Mutations in a nanobody directed at an Anaerococcus SH3 domain-containing protein

The most distinctive residue of the site was an isoleucine at the very end of the target chain, an SH3 domain-containing protein from Anaerococcus (possibly a single domain of it). All structures and binding effects reported here were computed, and none was measured.

Target: MTYNPQHIEIKENKKSKYIDEEVQINGLYETIEDAKMYSKADDSTAFDSLDKGSVVTILEEAEKGFVRVDYNGNQAYVKVSLLKGI

Starting nanobody: QVQLVESGGGLVQPGGSLRLSCAASGSISRYTLNGWYRQAPGKQRELVAHILTDGRTQYADSVKGRFTISRDNAKNTVYLQMNSLKPEDTAVYYCNEEDLYLSGGQYFLGSGGGSWGQGTQVTVSS

Predicted complex (target, then binder):
């Protein structure tokens, strides 16, 4: 996190052109349907799946509508369109 | 740092009930995501249920309608009420707490990381 000149700790999200909403880094999200887990931000790299309603934390925004998430200590890429902030 | 202690496990017959408790002590966060997970012999640890500070809950499909997660904020204790127990529910049950903060109406992961209890054995057997 880059220093914010205000004393208040604020998490700022950067806008993504691949989603309707700002991605909130370190924010909690929930899958809105079953969602594939990918090892890279690439459709060919699916290796597992998250059930609908799985809670993840977005760690970073990636290309092609992917975000890198943490799910119970495991990192993977997930389509951001399948996530809602909670 | 928060410390979590599970209790309430034991041996029970199929169709029986148990209530697990997860007591938190130490530096208690105002906002948390609390969960129960279980691990059966030879299997990976799996989510059973989550509860957020705002009361929102989620359950694994295999336990919906039978298990209820709840929280008593005055006691800093999370419960898992387990009804209609089946042999397939046999596992070590672990509680987990993720510390959060709330900003702009959304929960965020705090800096402290998650905490896990040591586990309590649940055995469902004739």
């Amino acid at each position: 996190m880059t220093y914010n000149p205000q004393h208040i700790e604020i998490k700022e999200n950067k806008k993504s052109k691949y989603i309707d909403e700002e991605v909130q880094i370190n924010g909690l999200y929930e899958t809105i349907e079953d969602a594939k887990m990918y090892s890279k931000a690439d459709d060919s790299t699916a290796f597992d799946s998250l059930d609908k309603g799985s809670v993840v934390t977005i760690l970073e925004e990636a290309e092609k509508g992917f975000v890198r998430v943490d799910y119970n200590g495991n990192q993977a890429y997930v389509k951001v369109s399948l996530l809602k902030g909670i | 740092q928060v410390q979590l202690v599970e209790s309430g496990g034991g041996l029970v017959q199929p169709g029986g009930s148990l209530r697990l408790s997860c007591a938190a002590s130490g530096s208690i966060s105002r906002y948390t995501l609390n969960g129960w997970y279980r691990q059966a012999p030879g299997k990976q640890r799996e989510l059973v249920a989550h509860i957020l500070t705002d009361g929102r809950t989620q359950y694994a499909d295999s336990v919906k309608g039978r298990f209820t997660i709840s929280r008593d904020n005055a006691k800093n204790t999370v419960y898992l009420q387990m009804n209609s127990l089946k042999p397939e529910d046999t596992a070590v049950y672990y509680c987990n707490e993720e510390d959060l903060y709330l900003s702009g109406g959304q929960y965020f992961l705090g800096s402290g990381g998650g905490s896990w209890g040591q586990g309590t054995q649940v055995t469902v057997s004739s």

Numbering is sequential along each chain, and all mutations were in the nanobody. That isoleucine, I86, lay near the target strand containing N26, G27 and L28. Initially, CDR3 ran along this strand: the backbone of Y107 hydrogen-bonded to those of target L28 and I86, and the backbone of L109 to that of N26. Between them, F108 rested on target Q24 and G27. Each candidate was made from the running best and compared with it.

1. Y101H with F108N, both in CDR3, was predicted to bind much worse, and the starting design remained the running best. Y101 had made no steady contact, whereas F108 had covered target Q24 and G27. Asparagine offers little surface for covering a glycine, which may have mattered, but the candidate could not be docked with confidence.

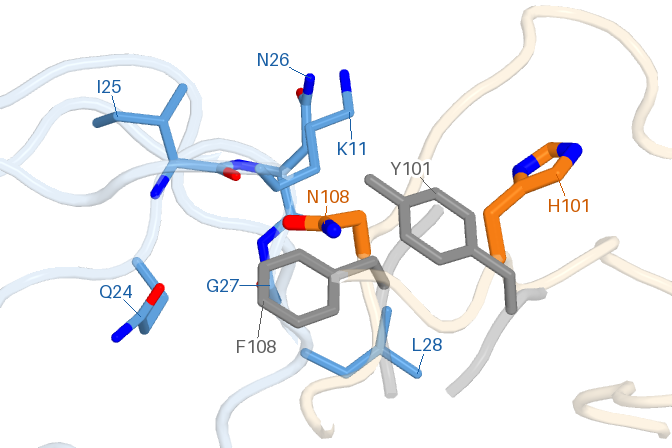
F108N and Y101H on the earlier pose near target Q24, N26 and G27, with old side chains gray, new ones orange and target residues blue. These views use one predicted model apiece and draw its polar contacts as dashes; the text goes by what most predictions agree on, which may be fewer bonds.

2. H50Y in CDR2 with L100V in CDR3 improved predicted binding and became the running best. H50 had only grazed target V55, while the longer tyrosine packed against V55 and I86 and hydrogen-bonded to E30, plausibly suiting a nonpolar patch with an acidic edge. V100 kept the contact with target L28. The pose shifted, adding hydrogen bonds from framework Q44 to target D48 and from L109 to the N26 backbone, but bringing framework E46 near the like charge of target D51.

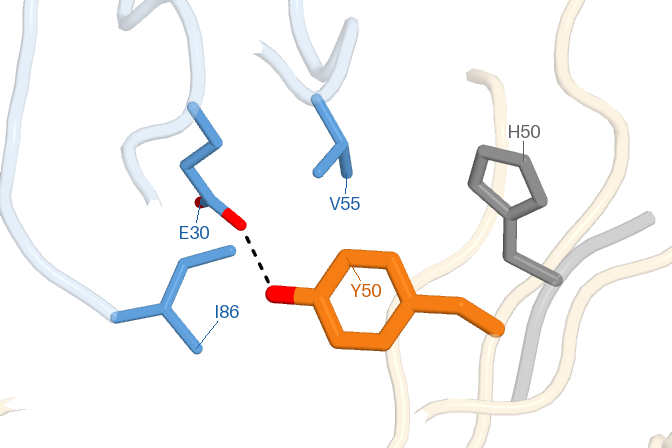
H50Y with target E30, V55 and I86.

3. The CDR3 mutations L109I and G114T were predicted to be beneficial and were carried forward. I109 kept the backbone pairing with target N26 and, in place of a further hydrogen bond there, packed against N26 and T57. Isoleucine favors extended strands, which may have suited this pairing. Position 114 made no steady contact before or after, and its contribution was not isolated.

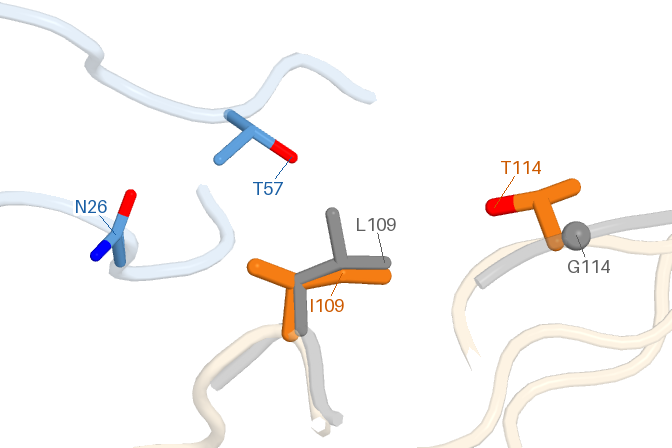
L109I and G114T with target N26 and T57.

4. R56K in CDR2 with F108L in CDR3 was expected to hurt greatly and was not kept. R56 had lain against target I86, but lysine made no steady contact despite its equal charge. L108 still touched target N26 and G27 but lost Q24, and the pose shifted. Both mutations removed a flat group, so poorer packing was a plausible cause.

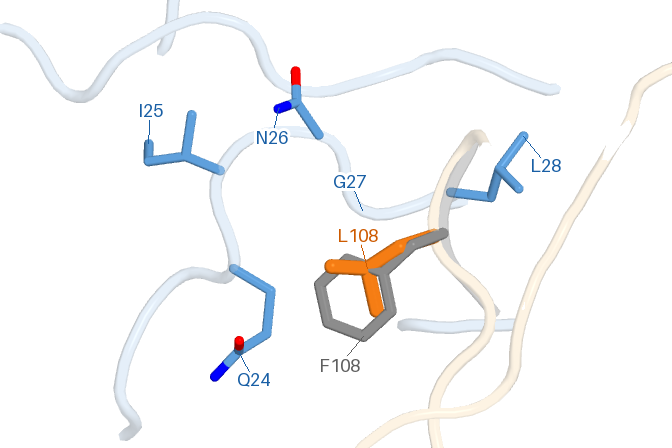
F108L with target Q24, N26 and G27.

5. Combining Y31D in CDR1 with E98I and I109Y in CDR3 was predicted to be advantageous, giving a new running best. E98 had scarcely reached target L28, whereas isoleucine packed against it, a better chemical match for leucine than a carboxylate. Y109 kept the pairing with target N26 and traded packing on N26 and T57 for another hydrogen bond to the N26 backbone. Position 31 stayed out of steady contact. Target I86 also gained packing from L33 and a backbone hydrogen bond from Q106.

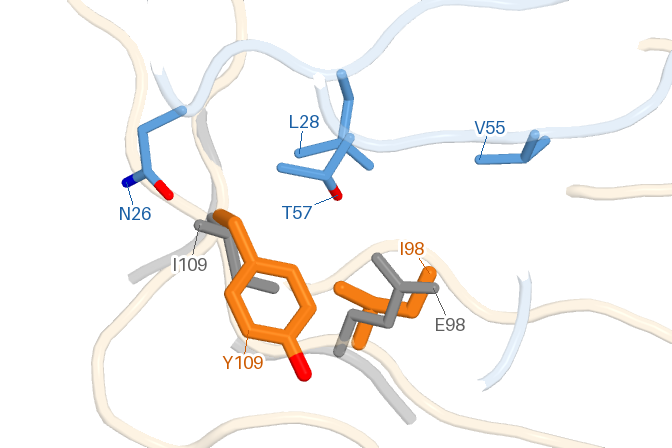
I109Y and E98I with target N26, L28 and T57.

6. Predicted binding was sharply reduced by N96L with F108R, both in CDR3, and they were dropped. The nanobody adopted a different pose, in which R108 formed a salt bridge with target D51 instead of covering Q24, N26 and G27. Position 96 exchanged a marginal contact with target N72 for one with L28. The charge pair apparently did not compensate for the original arrangement.

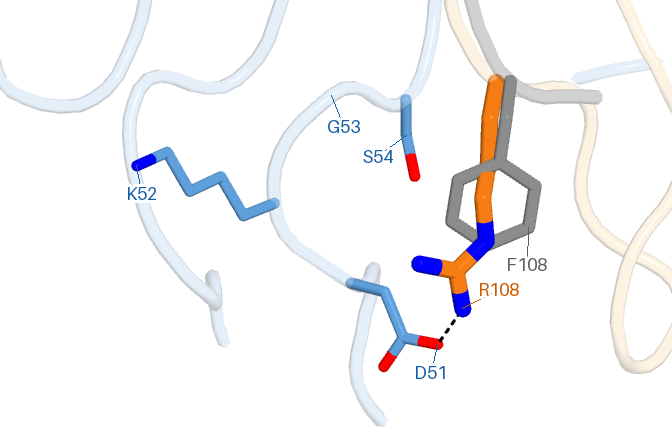
F108R with target D51 and K52, the old nanobody laid onto the new pose.

7. L52I in CDR2, with V100Y and Y107W in CDR3, was predicted to be highly damaging and was set aside. Y100 only brushed target L28, where valine had packed, and W107 still touched I86 but lost its backbone bond to it. Position 52 remained marginal. Y109 gained contact with L28, while Y50 and Q106 lost their hold on I86, suggesting that the larger rings crowded the site.

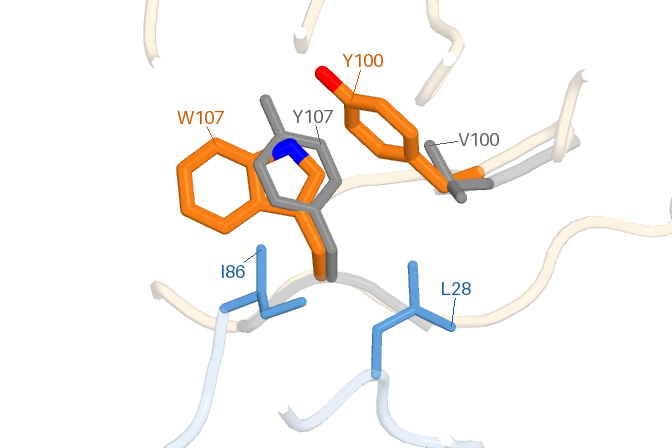
Y107W and V100Y with target L28 and I86.

8. A candidate carrying Q106W, F108I and Y109M in CDR3 was predicted to bind far worse and was not adopted. W106 packed on target Q24 and G85 but lacked the hydrogen bonds that glutamine had made to the L28 and I86 backbone. I108 touched only N26, while M109 kept the strand pairing and reached T57. The new nonpolar contacts seemed a poor exchange for the glutamine's bonds and the phenyl ring.

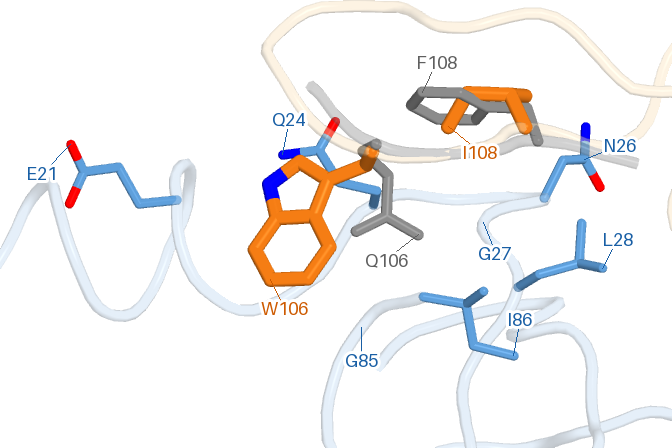
Q106W and F108I with target Q24, N26, G27, L28, G85 and I86.

9. R56F and Q58K in CDR2, with F108S in CDR3, were predicted to be strongly deleterious, leaving the running best in place. K58 turned marginal contacts with target E30 and K84 into a salt bridge with E30, and S108 hydrogen-bonded to Q24. However, packing was lost at both 56 and 108. Q106 also gave up its bond to target I86 for contacts with Y29 and G85. The added polar contacts apparently could not offset these losses.

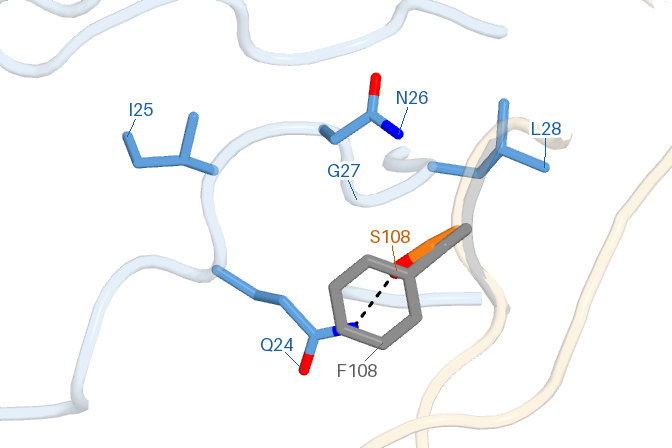
F108S with target Q24, N26 and G27.

10. L33A in CDR1, L52M in CDR2 and Y107R in CDR3 were together expected to hurt severely and were discarded. All three original residues had bordered target I86, although L52 did so only lightly. A shortened side chain and a new charge may have suited that nonpolar residue poorly, but no reliable pose emerged to show it.

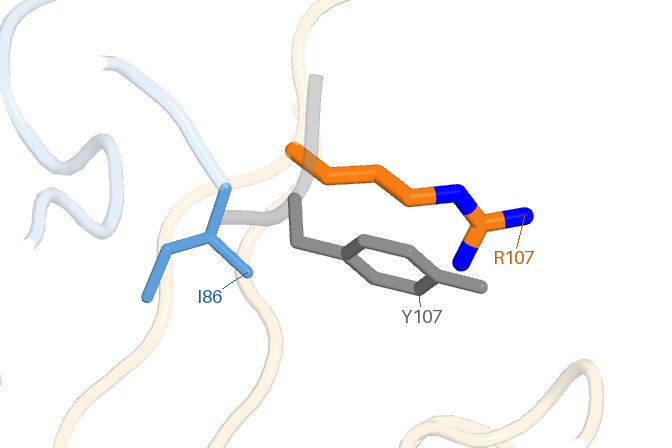
Y107R on the earlier pose, with target I86.

11. With Y107F and Y109D in CDR3, predicted binding was greatly reduced, and neither was retained. Both positions kept their backbone bonds, and D109 added packing and a hydrogen bond to target T57. Yet F107 no longer packed on target I86, and in the shifted pose L33 and Q106 lost their contacts with it too. Strand pairing alone therefore seemed insufficient.

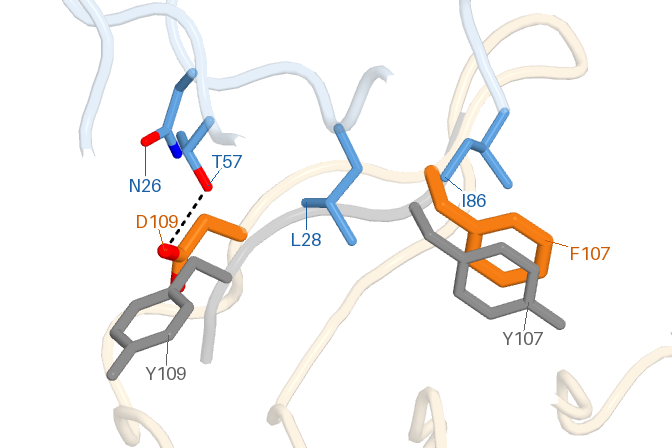
Y109D and Y107F with target N26, L28, T57 and I86.

12. R56W in CDR2, with V100Q and Y107V in CDR3, was predicted to bind much worse and was rejected. R56 and Y107 had packed on target I86, and V100 on L28. A polar amide beside the leucine and altered shapes around the isoleucine were possible causes, though the new pose was too uncertain to interpret.

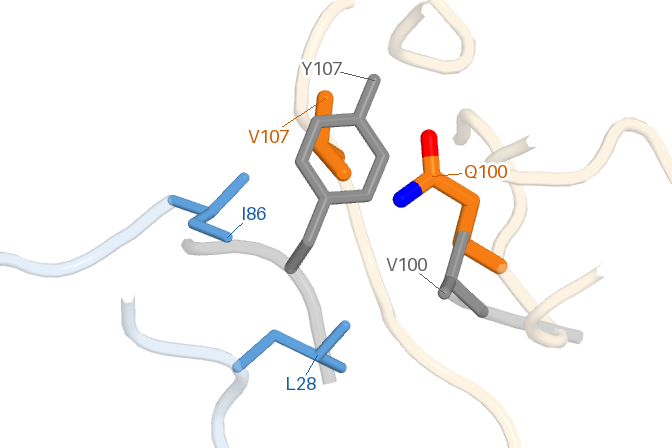
Y107V and V100Q on the earlier pose, with target L28 and I86.

13. The CDR3 pair Y107G and Y109F was predicted to be very damaging and went no further. These positions had supplied the backbone pairing with target N26, L28 and I86. Glycine removes the side chain that lay on I86 and makes a strand more flexible, while Y109F removes only a hydroxyl. Without a dependable pose, their effects could not be told apart.

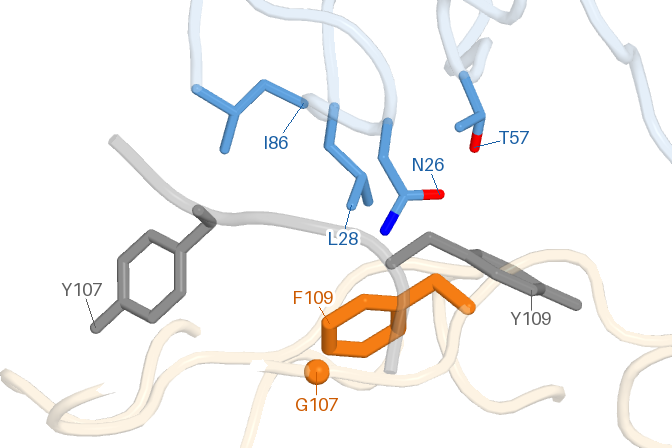
Y109F and Y107G on the earlier pose, with target N26, L28, T57 and I86.

14. Y50Q in CDR2 with Y107L in CDR3 caused a large reduction in predicted binding, so both tyrosines stayed. Each had packed on target I86, and Y50 had also engaged V55 and E30. Glutamine can hydrogen-bond and leucine can pack, but neither has a broad ring. That explanation remained tentative, since the complex was not confidently modelled.

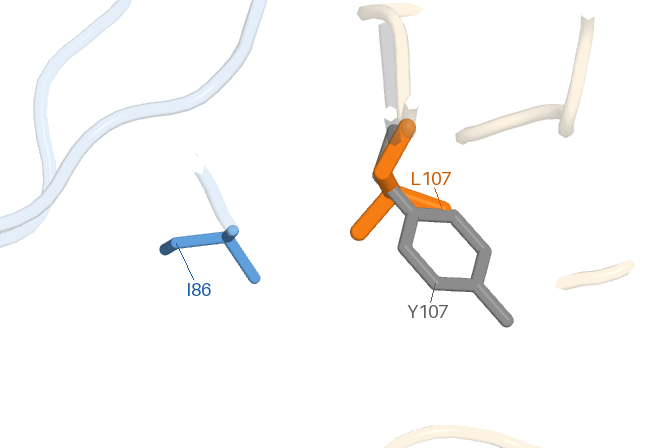
Y107L on the earlier pose, with target I86.

15. R56L in CDR2, with V100W and Q106E in CDR3, was predicted to be severely deleterious and was not kept. The original residues had touched target I86, L28 and Q24. Glutamate cannot donate a hydrogen bond to backbone carbonyls as glutamine can, and tryptophan may have been too bulky beside L28. No trustworthy pose was available to test either idea.

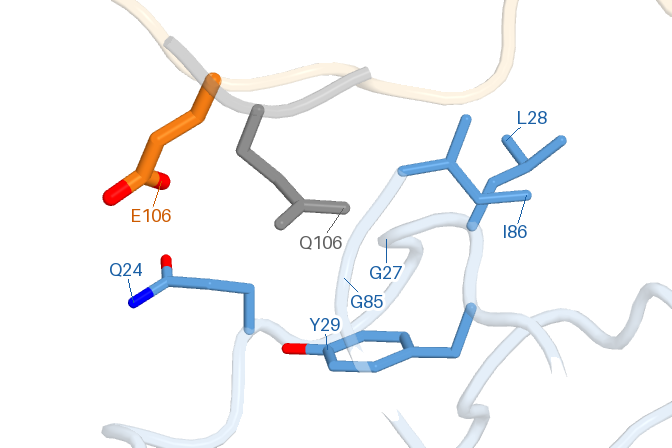
Q106E on the earlier pose, with target Q24, L28 and I86.

16. Y50L in CDR2 with F108Y in CDR3 was expected to hurt badly, and the running best stood. Leucine could not reproduce the hydrogen bond from Y50 to target E30, and Y108 added a hydroxyl to the ring that had covered Q24, N26 and G27. The candidate's placement was uncertain, so whether the hydroxyl alone would be tolerated remained open.

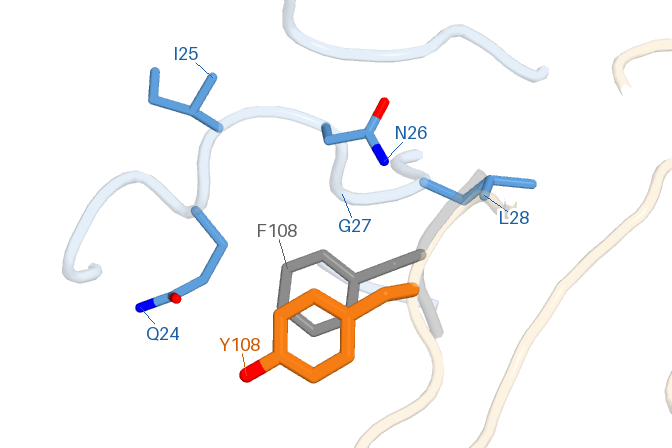
F108Y on the earlier pose, with target Q24, N26 and G27.

17. L33A in CDR1 with R56I in CDR2 was predicted to bind far worse and was dropped. Both mutations shortened side chains that had packed on target I86. Although no confident model was obtained, the result suggested that residues outside the paired CDR3 strand also supported the interface.

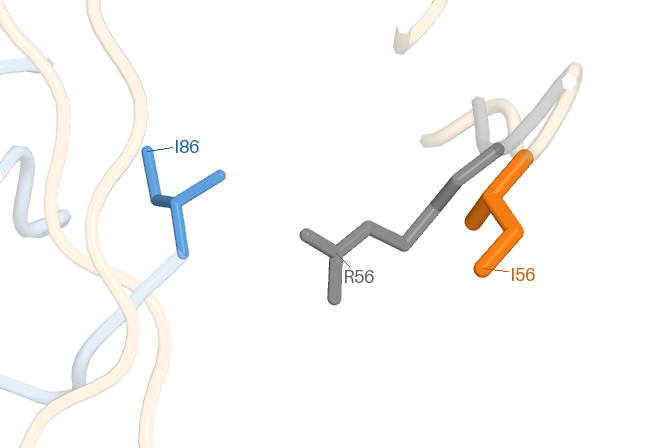
R56I on the earlier pose, with target I86.

18. R56M and Q58K in CDR2, with Q106T in CDR3, were predicted to be highly damaging and were not carried forward. M56 preserved the packing on target I86. K58 again formed a salt bridge with target E30, but lay near the positive K84. T106 still touched target Q24 but, probably being too short, lost the hydrogen bonds to the L28 and I86 backbone. The Y107 backbone bond to I86 also disappeared.

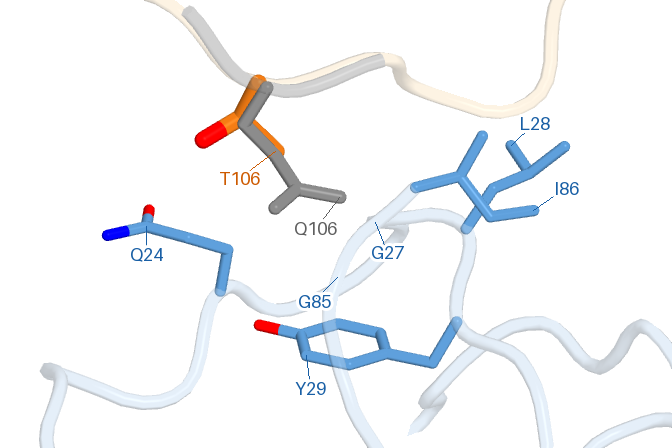
Q106T with target Q24, L28 and I86.

19. L52H in CDR2 with Y109M in CDR3 greatly reduced predicted binding and was set aside. H52 lost a slight contact with target I86. M109 kept the bonds to target N26 and packed on L28 and T57, and Y107 also reached L28. Meanwhile, V100 lost L28, and L33 and Y50 lost I86. Contacts gained along the strand seemed not to replace this surrounding packing.

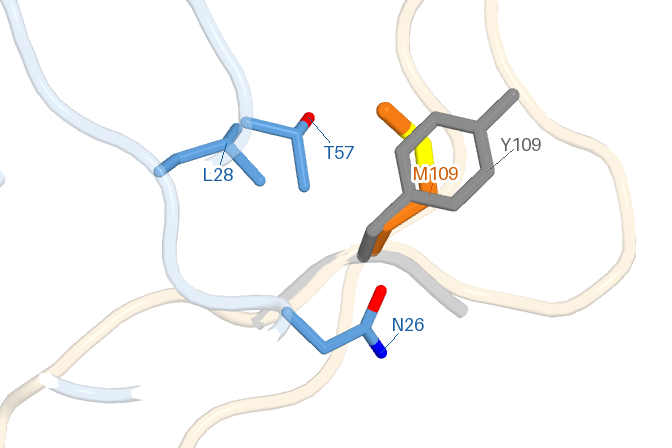
Y109M with target N26, L28 and T57.

The overall best was candidate 5, which carried Y31D, H50Y, E98I, L100V, L109Y and G114T. It was predicted to bind far better than the starting design, and its interface was modelled with confidence.

Final nanobody: QVQLVESGGGLVQPGGSLRLSCAASGSISRDTLNGWYRQAPGKQRELVAYILTDGRTQYADSVKGRFTISRDNAKNTVYLQMNSLKPEDTAVYYCNEIDVYLSGGQYFYGSGGTSWGQGTQVTVSS

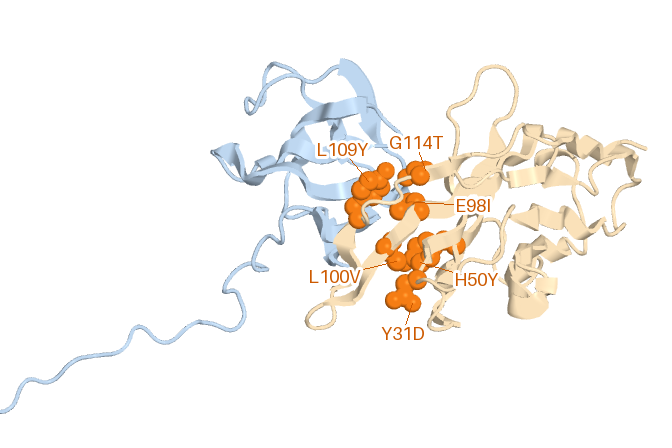
The final complex, with the target pale blue, the nanobody pale orange and side chains differing from the start as orange spheres.

Because mutations were always combined, the preferences at individual positions were inferences. The predictions favored a CDR3 strand paired with the backbone of target N26, L28 and I86. Along it, they favored a glutamine at 106 to bond to the target backbone, a tyrosine at 107 against I86, and a phenylalanine at 108 over Q24, N26 and G27. Position 109 was more accommodating, with leucine, isoleucine and tyrosine each appearing in a running best.

Around the strand, the predictions favored enclosing target I86 with L33, Y50 and R56, with the Y50 ring also covering V55 and its hydroxyl reaching E30. Target L28 appeared best served by compact nonpolar side chains, I98 and V100. At the periphery, framework Q44 bonded to the target S49 backbone, D61 paired with K52 and W116 packed on N72, while E46 remained near the like-charged D51. These framework positions were not varied.

The predictions disfavored candidates that replaced Q106, Y107 or F108, placed bulky or polar residues at 100, or thinned the packing around target I86. New salt bridges to target E30 or D51 did not make up for such changes.